User: The target is a guanylate cyclase from Ascaridoidea nematodes, possibly just one domain, and the binder is a 73-residue minibinder.

Target: MNEKNIGQMRTLEHGNVNRFVGLVLDAPMYLVVWKFCSRGSLQDVIQAGKIQIDGFFAYCLMRDIVDGLNALHSSAVGYHGMLTSANCLIDERWQLKISNFGLHFLRRLKKPTDDDLLWTAPELLRDSTLGGSKSGDIYSFAIICSELMCLTPPWNLGERKEQSAGELNSVFS

Starting binder: GVRITARGDRVFFEFEDGVRMVARKEGDYWIFHASKDGFPLEVQNISETDDLEAQARYVNSVFMALYEADRRQ

The predicted pose of the binder on its target:
Amino acid sequence: MNEKNIGQMRTLEHGNVNRFVGLVLDAPMYLVVWKFCSRGSLQDVIQAGKIQIDGFFAYCLMRDIVDGLNALHSSAVGYHGMLTSANCLIDERWQLKISNFGLHFLRRLKKPTDDDLLWTAPELLRDSTLGGSKSGDIYSFAIICSELMCLTPPWNLGERKEQSAGELNSVFS
Amino acid sequence: GVRITARGDRVFFEFEDGVRMVARKEGDYWIFHASKDGFPLEVQNISETDDLEAQARYVNSVFMALYEADRRQ
């Protein structure tokens, strides 16, 4: 366990980055503790369908993600490593806070699930030894933007998930 | 340090820094909730699949051991 990196995680403060509180690394207990966000994740909000997300509101959420990523990319943590709509939490004031970041920085890499791969940049899929990158976070952000524009998770963008990724790649290529 | 107790269907963890964690069984696994000074915190379980099974066996065994000790009092 790296005490310096844990301290740097604790001091990272930004309005769109969730506060890291601490961790428990007693095998088999591997838990990370973060500040509570009462409205759940962006993914929960999209799936629930109970709240209308108009174009302006979607823009504000995307801006919050960009601002949070800029802060994270400028910090000692360097990048998120596993950015998904489930890791974007919403507080009581509807402010988005990027959470669950920095596992590479804490020296605790986690295997992504099959669903996590939908947000994962192709170069990271080809090299599993990479824990992430800033450009990988930008790719993941593009997937989240697609979720917000379509108001559906990427696994529900139709039966052809490759089609959605192809569209995003053409925009960024 | 952590102080571990069991009550009802739950296991309680009290950490020296004032964080309190509660595990409640849901299916074959345990779900963790945390708080500090009465305010909730988010818990991210970063255990992989194999670790989750080991985690469940561990918490089950702690629960049973504490529950057995409580019955003797």

Where is the site?

Reply: It centers on a target strand running through Y30, L31, V32, V33 and W34. The binder's fifth strand pairs with it, while its helix lies over the target's P28 and M29. All structures and binding outcomes here are computational estimates, and none has been measured. Substitutions are always in the binder, and the residues they contact are the target's.

User: Strand residue Q44 hydrogen-bonds to W34 and the V32 backbone, and helix residue Y58 rests on P28 and M29. Is Q44V+Y58L a stronger binder than the starting design?

Reply: No, it is predicted to be far weaker, with no reliable pose. Both substitutions remove polar groups and shorten reach, and either could be responsible.

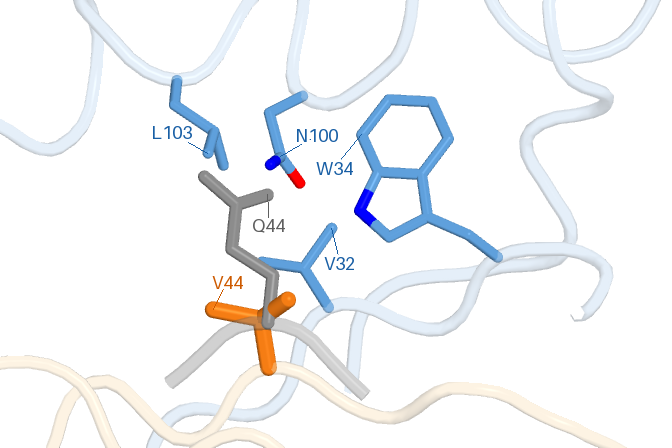
Q44V near target V32, W34 and N100, with the old side chain gray, the new one orange and target residues blue. These views use one predicted model apiece and draw its polar contacts as dashes; the discussion ignores those that don't recur across predictions.

User: F15, in the second strand, touches V24, and Q44 pairs with V32. Is binding lost with F15M+Q44P?

Reply: Yes, predicted binding declines sharply, and no convincing complex forms. Proline lacks the backbone NH used in strand pairing, a plausible cause, though F15M may contribute.

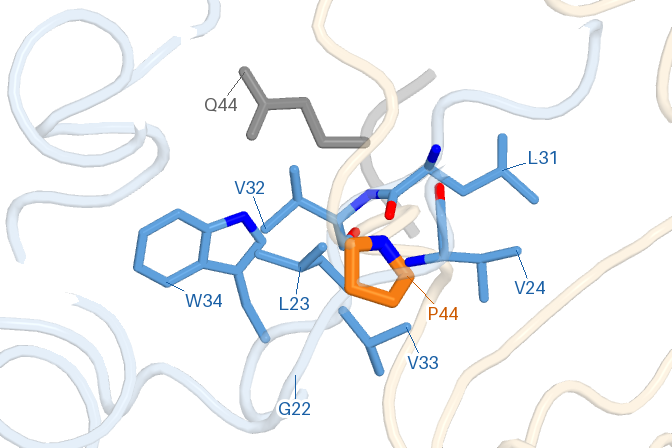
Q44P beside target V32, V33 and W34.

User: In the helix, Q55 touches M29 and hydrogen-bonds to the P28 backbone, while V62 has no steady contact. Does Q55I+V62T bind more tightly?

Reply: Yes, it is predicted to, and becomes the running best. The pose shifts, with I55 against M29 and T62 against L31. Binder Y29 and H33 reach K110 and F36, while binder M21 and F32 lose their contacts. The helix may sit better on this hydrophobic patch.

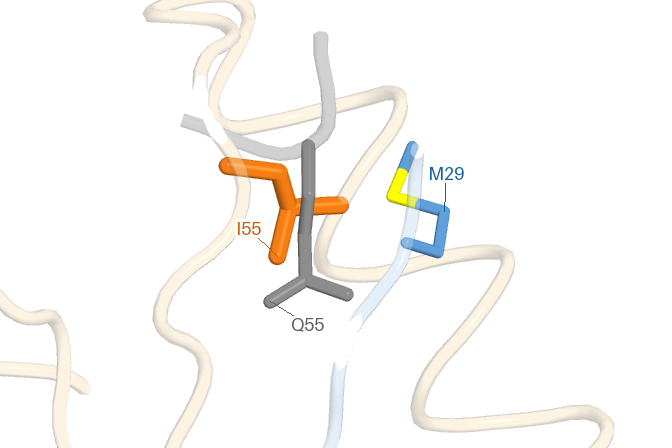
Q55I beside target M29.

User: Y29, in the fourth strand, touches K110. Y58 now lies against V24, M29 and L31 and hydrogen-bonds to D26. What happens with Y29Q+Y58W?

Reply: Computed binding deteriorates greatly, leaving no trustworthy pose. Tryptophan may be too bulky here and lacks tyrosine's hydroxyl, but Y29Q is not ruled out.

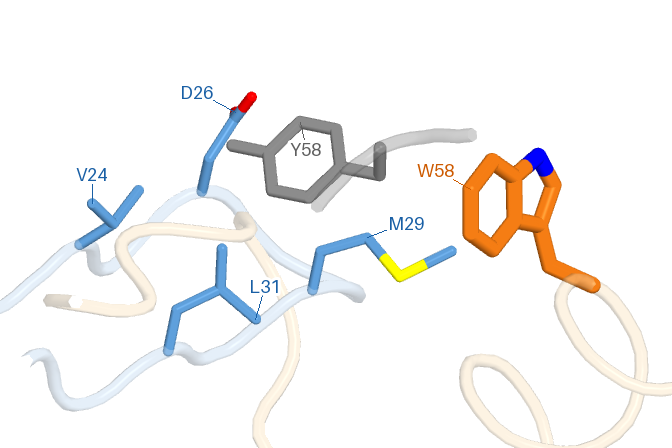
Y58W among target V24, D26, M29 and L31.

User: Strand residue V43 touches L31 and V33, and Y58 bonds to D26. Does V43I+Y58R sacrifice binding strength?

Reply: No, predicted strength improves, making this the running best. I43 holds both contacts with a larger hydrophobic side chain, and R58 forms a salt bridge with D26 while touching M29. Arginine likely suits an acid bordering a nonpolar patch, though the substitutions are not separated here.

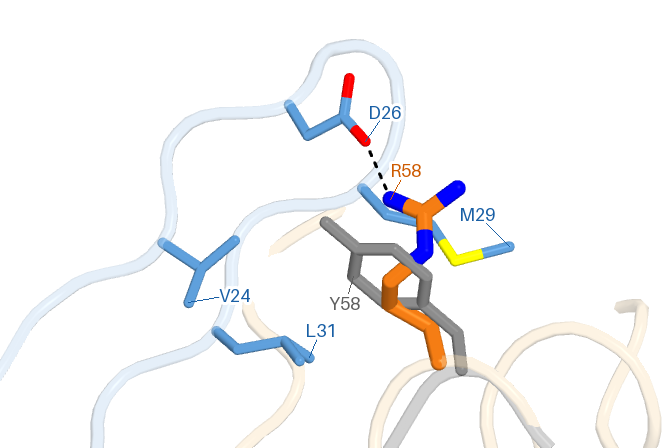
Y58R near target D26, M29 and L31.

User: E42 pairs with the W34 backbone, and helix residue A54 grazes M29. Is E42D+A54M stronger than the running best?

Reply: No, it is expected to be much weaker. D42 keeps the pairing and touches W34 and F36, and M54 meets M29, so these contacts do not explain the drop. Aspartate's poor strand propensity might.

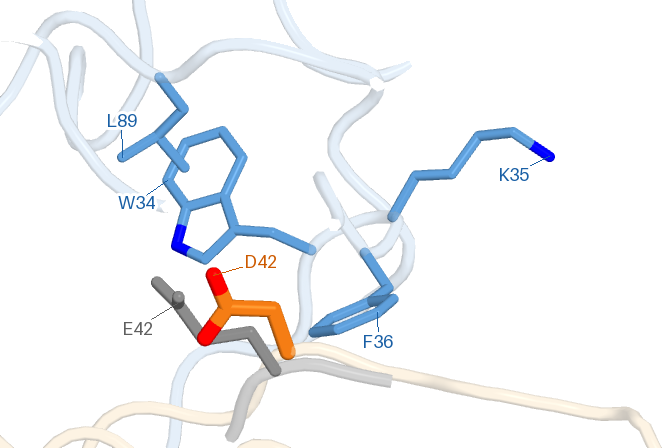
E42D beside target W34, K35 and F36.

User: E42 has that same pairing, and R58 bridges to D26. Is binding lost with E42D+R58Y?

Reply: Yes, it falls steeply in the prediction. D42 stays paired, and Y58 resumes its earlier contacts, trading the salt bridge for a hydrogen bond. That trade may cost something, but E42D, shared by both large drops, is the common suspect.

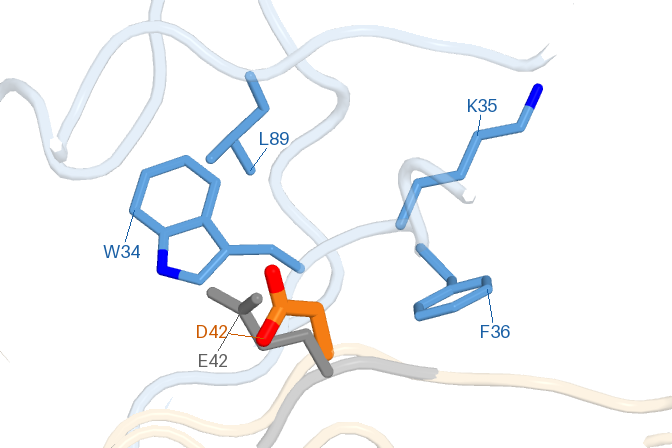
E42D near target W34, F36 and L89.

User: Along the pairing strand, P40 touches F36 and N45 touches L31. Does P40W+N45V bind more tightly?

Reply: Yes, modelled binding is tighter, and this is the new running best. W40 and V45 keep the same partners, binder E48 gains a backbone bond to P28, and R58 reaches L31, although binder Y29 loses its hydrogen bonds. Valine favors strands and suits a leucine neighbor, while tryptophan offers F36 an aromatic face; either could explain the gain.

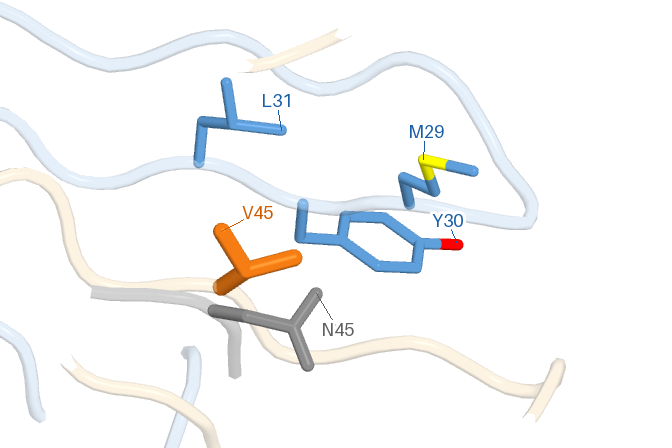
N45V near target M29, Y30 and L31.

User: Y29 touches K110, and strand residue L41 touches V33. What happens with Y29V+L41I?

Reply: Predicted binding stays about level, so neither is kept. V29 and I41 retain those partners, suggesting some freedom in side-chain shape.

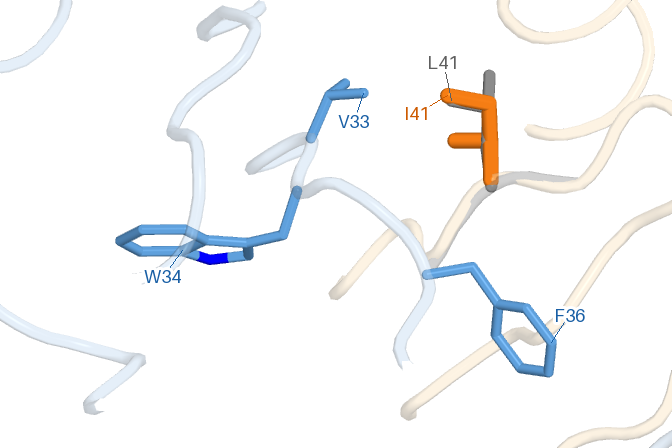
L41I near target V33, W34 and F36.

User: E42 pairs with W34, and strand residue S47 only brushes P28 and M29. Does E42R+S47R sacrifice strength?

Reply: No, computed strength is preserved, and the running best stands. R42 stays paired and lies against W34 and L89, while R47 reaches L109. Position 42 apparently does not need a negative charge.

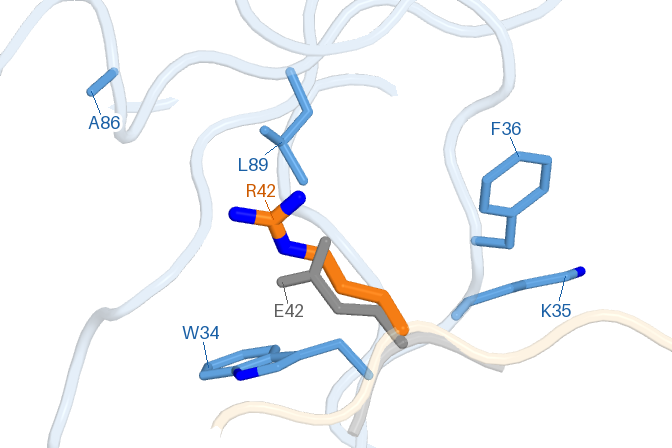
E42R near target W34, F36 and L89.

User: W40 touches F36, while I46 pairs with the Y30 backbone and touches L109 and K110. Is W40E+I46F a stronger binder?

Reply: No, the prediction is equivalent. E40 still meets F36, and F46 adds contacts with Y30 and V32, but binder E48 leaves P28. Tryptophan may be dispensable, or gains and losses may cancel.

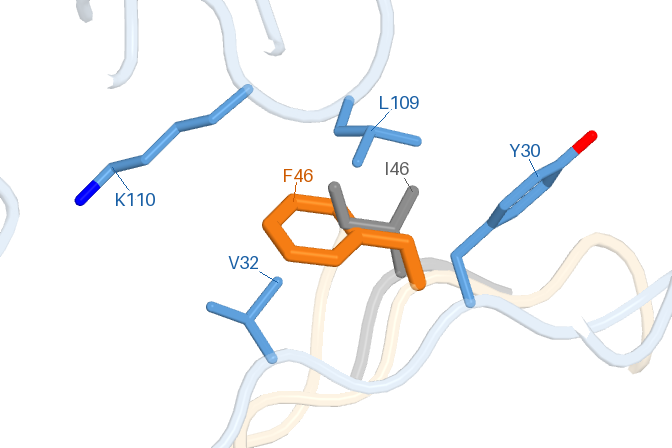
I46F among target Y30, V32, L109 and K110.

User: Y29 rests on K110 and I55 on M29. Is binding lost with Y29M+I55V?

Reply: No, it is predicted to hold, without improving. Both replacements keep their partners, so these spots seem to accept other nonpolar side chains.

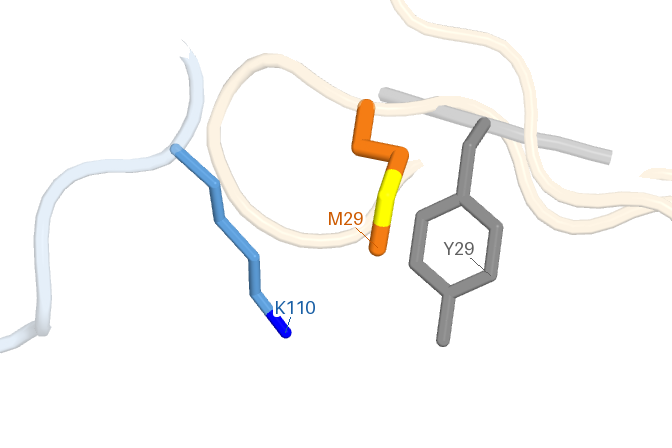
Y29M beside target K110.

User: E42 pairs with W34, and I43 touches L31 and V33. Does E42V+I43M bind more tightly?

Reply: No, modelled binding is far weaker. V42 stays paired and touches F36, while M43 keeps V33 but loses L31. That loss may matter. Valine also favors strands, so if position 42 is responsible, shortness fits both valine and aspartate better than strand propensity does.

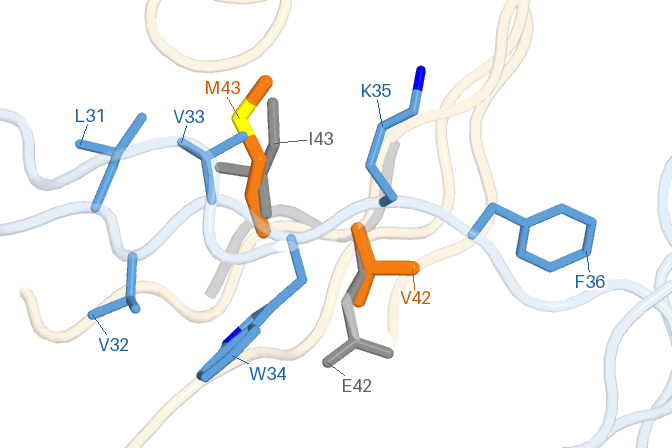
E42V+I43M along target L31 through F36.

User: Q44 pairs with V32, touches W34 and now hydrogen-bonds to N100. Loop residue E48 bonds to the P28 backbone. What happens with Q44M+E48R?

Reply: Binding is expected to stay level. Both backbone bonds survive, and M44 lies against W34 and N100. Given the earlier valine and proline variants, length and an intact backbone may matter more at 44 than the side-chain amide.

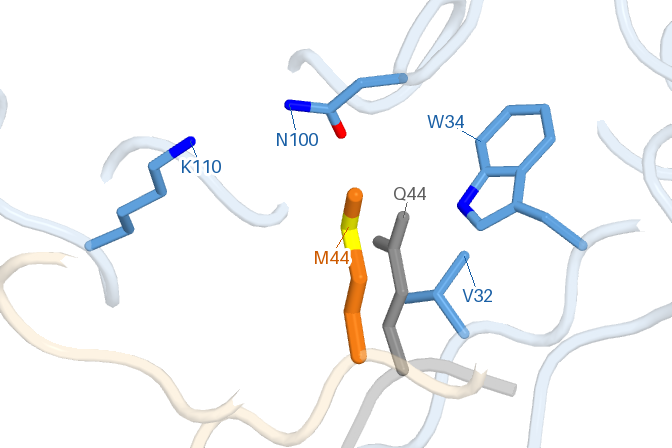
Q44M near target V32, W34 and N100.

User: W40 touches F36, and I43 sits on L31 and V33. Does W40A+I43Y sacrifice strength?

Reply: Yes, predicted strength falls. A40 and Y43 keep those partners, but binder R58 and T62 lose L31, and binder L66 loses V33. Tyrosine may wedge the helix away, though alanine also covers less of F36.

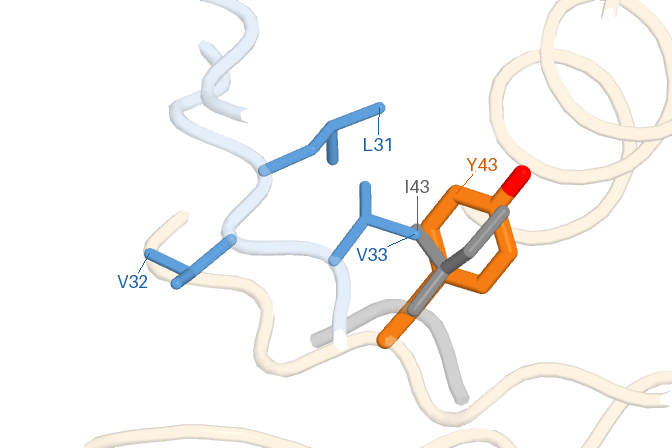
I43Y beside target L31, V32 and V33.

User: E42 pairs with W34, and helix residue V59 hardly reaches L31. Is E42R+V59Y stronger than the running best?

Reply: No, it is computed to be weaker. R42 again touches W34 and L89, and Y59 meets L31, but binder E48 leaves P28. Since E42R is tolerated alongside S47R, crowding by tyrosine is the likelier cause.

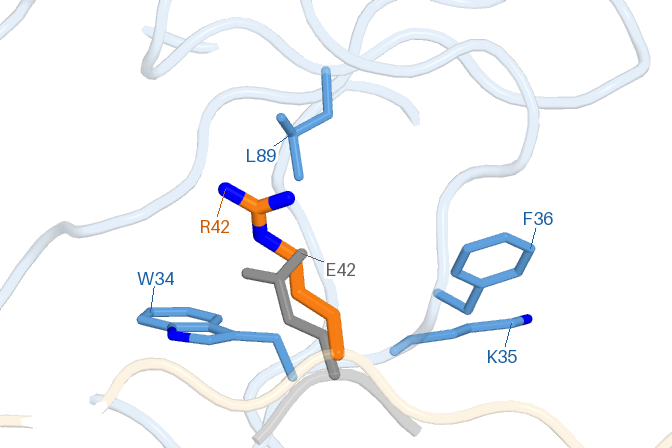
E42R beside target W34, K35 and L89.

User: V45 touches L31, and E48 contacts and bonds to P28. Is binding lost with V45L+E48D?

Reply: No, predicted binding is essentially preserved. L45 keeps L31, while D48 only skims P28 and binder I55 leaves M29. The P28 bond therefore seems optional, and the running best stays.

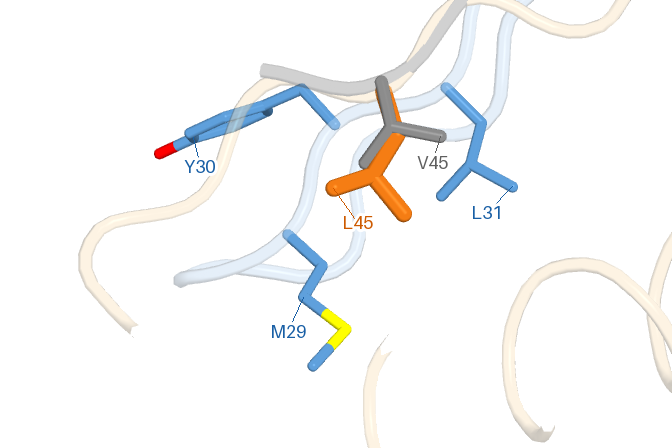
V45L near target M29, Y30 and L31.

User: Which design is best overall?

Reply: The one carrying Q55I+V62T, V43I+Y58R and P40W+N45V. It is predicted to bind far better than the start, with a confidently modelled interface.

Final binder: GVRITARGDRVFFEFEDGVRMVARKEGDYWIFHASKDGFWLEIQVISETDDLEAIARRVNSTFMALYEADRRQ

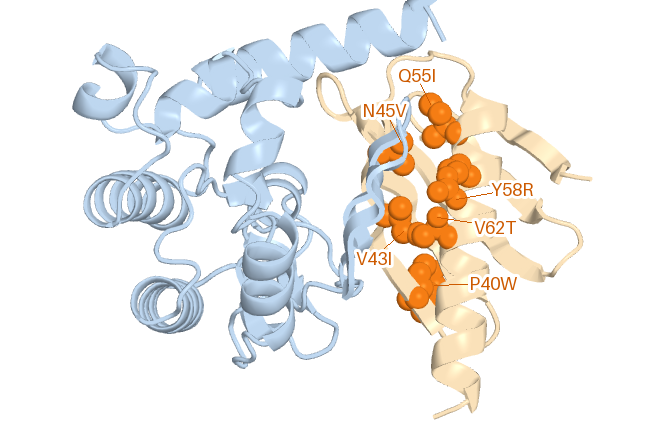
The final complex, with the target pale blue, the binder pale orange and side chains that differ from the start as orange spheres.

User: What does this target want from a binder?

Reply: The predictions favor a strand whose positions 42, 44 and 46 pair with the backbone of target W34, V32 and Y30. They favor long side chains at 42 and 44, isoleucine at 43, and aliphatic residues at 41 and 45 to cover target V33 and L31. In the helix, they favor a branched nonpolar residue at 55 on target M29, arginine at 58 facing target D26, and threonine at 62 by target L31. Binder positions 29, 40 and 48 look more permissive.

Because substitutions come in pairs, individual credit remains uncertain. With that caveat, the predictions favor avoiding aspartate or valine at 42, proline or valine at 44, methionine at 43, leucine or tryptophan at 58, and tyrosine at 43 or 59, where strand and helix meet over target L31.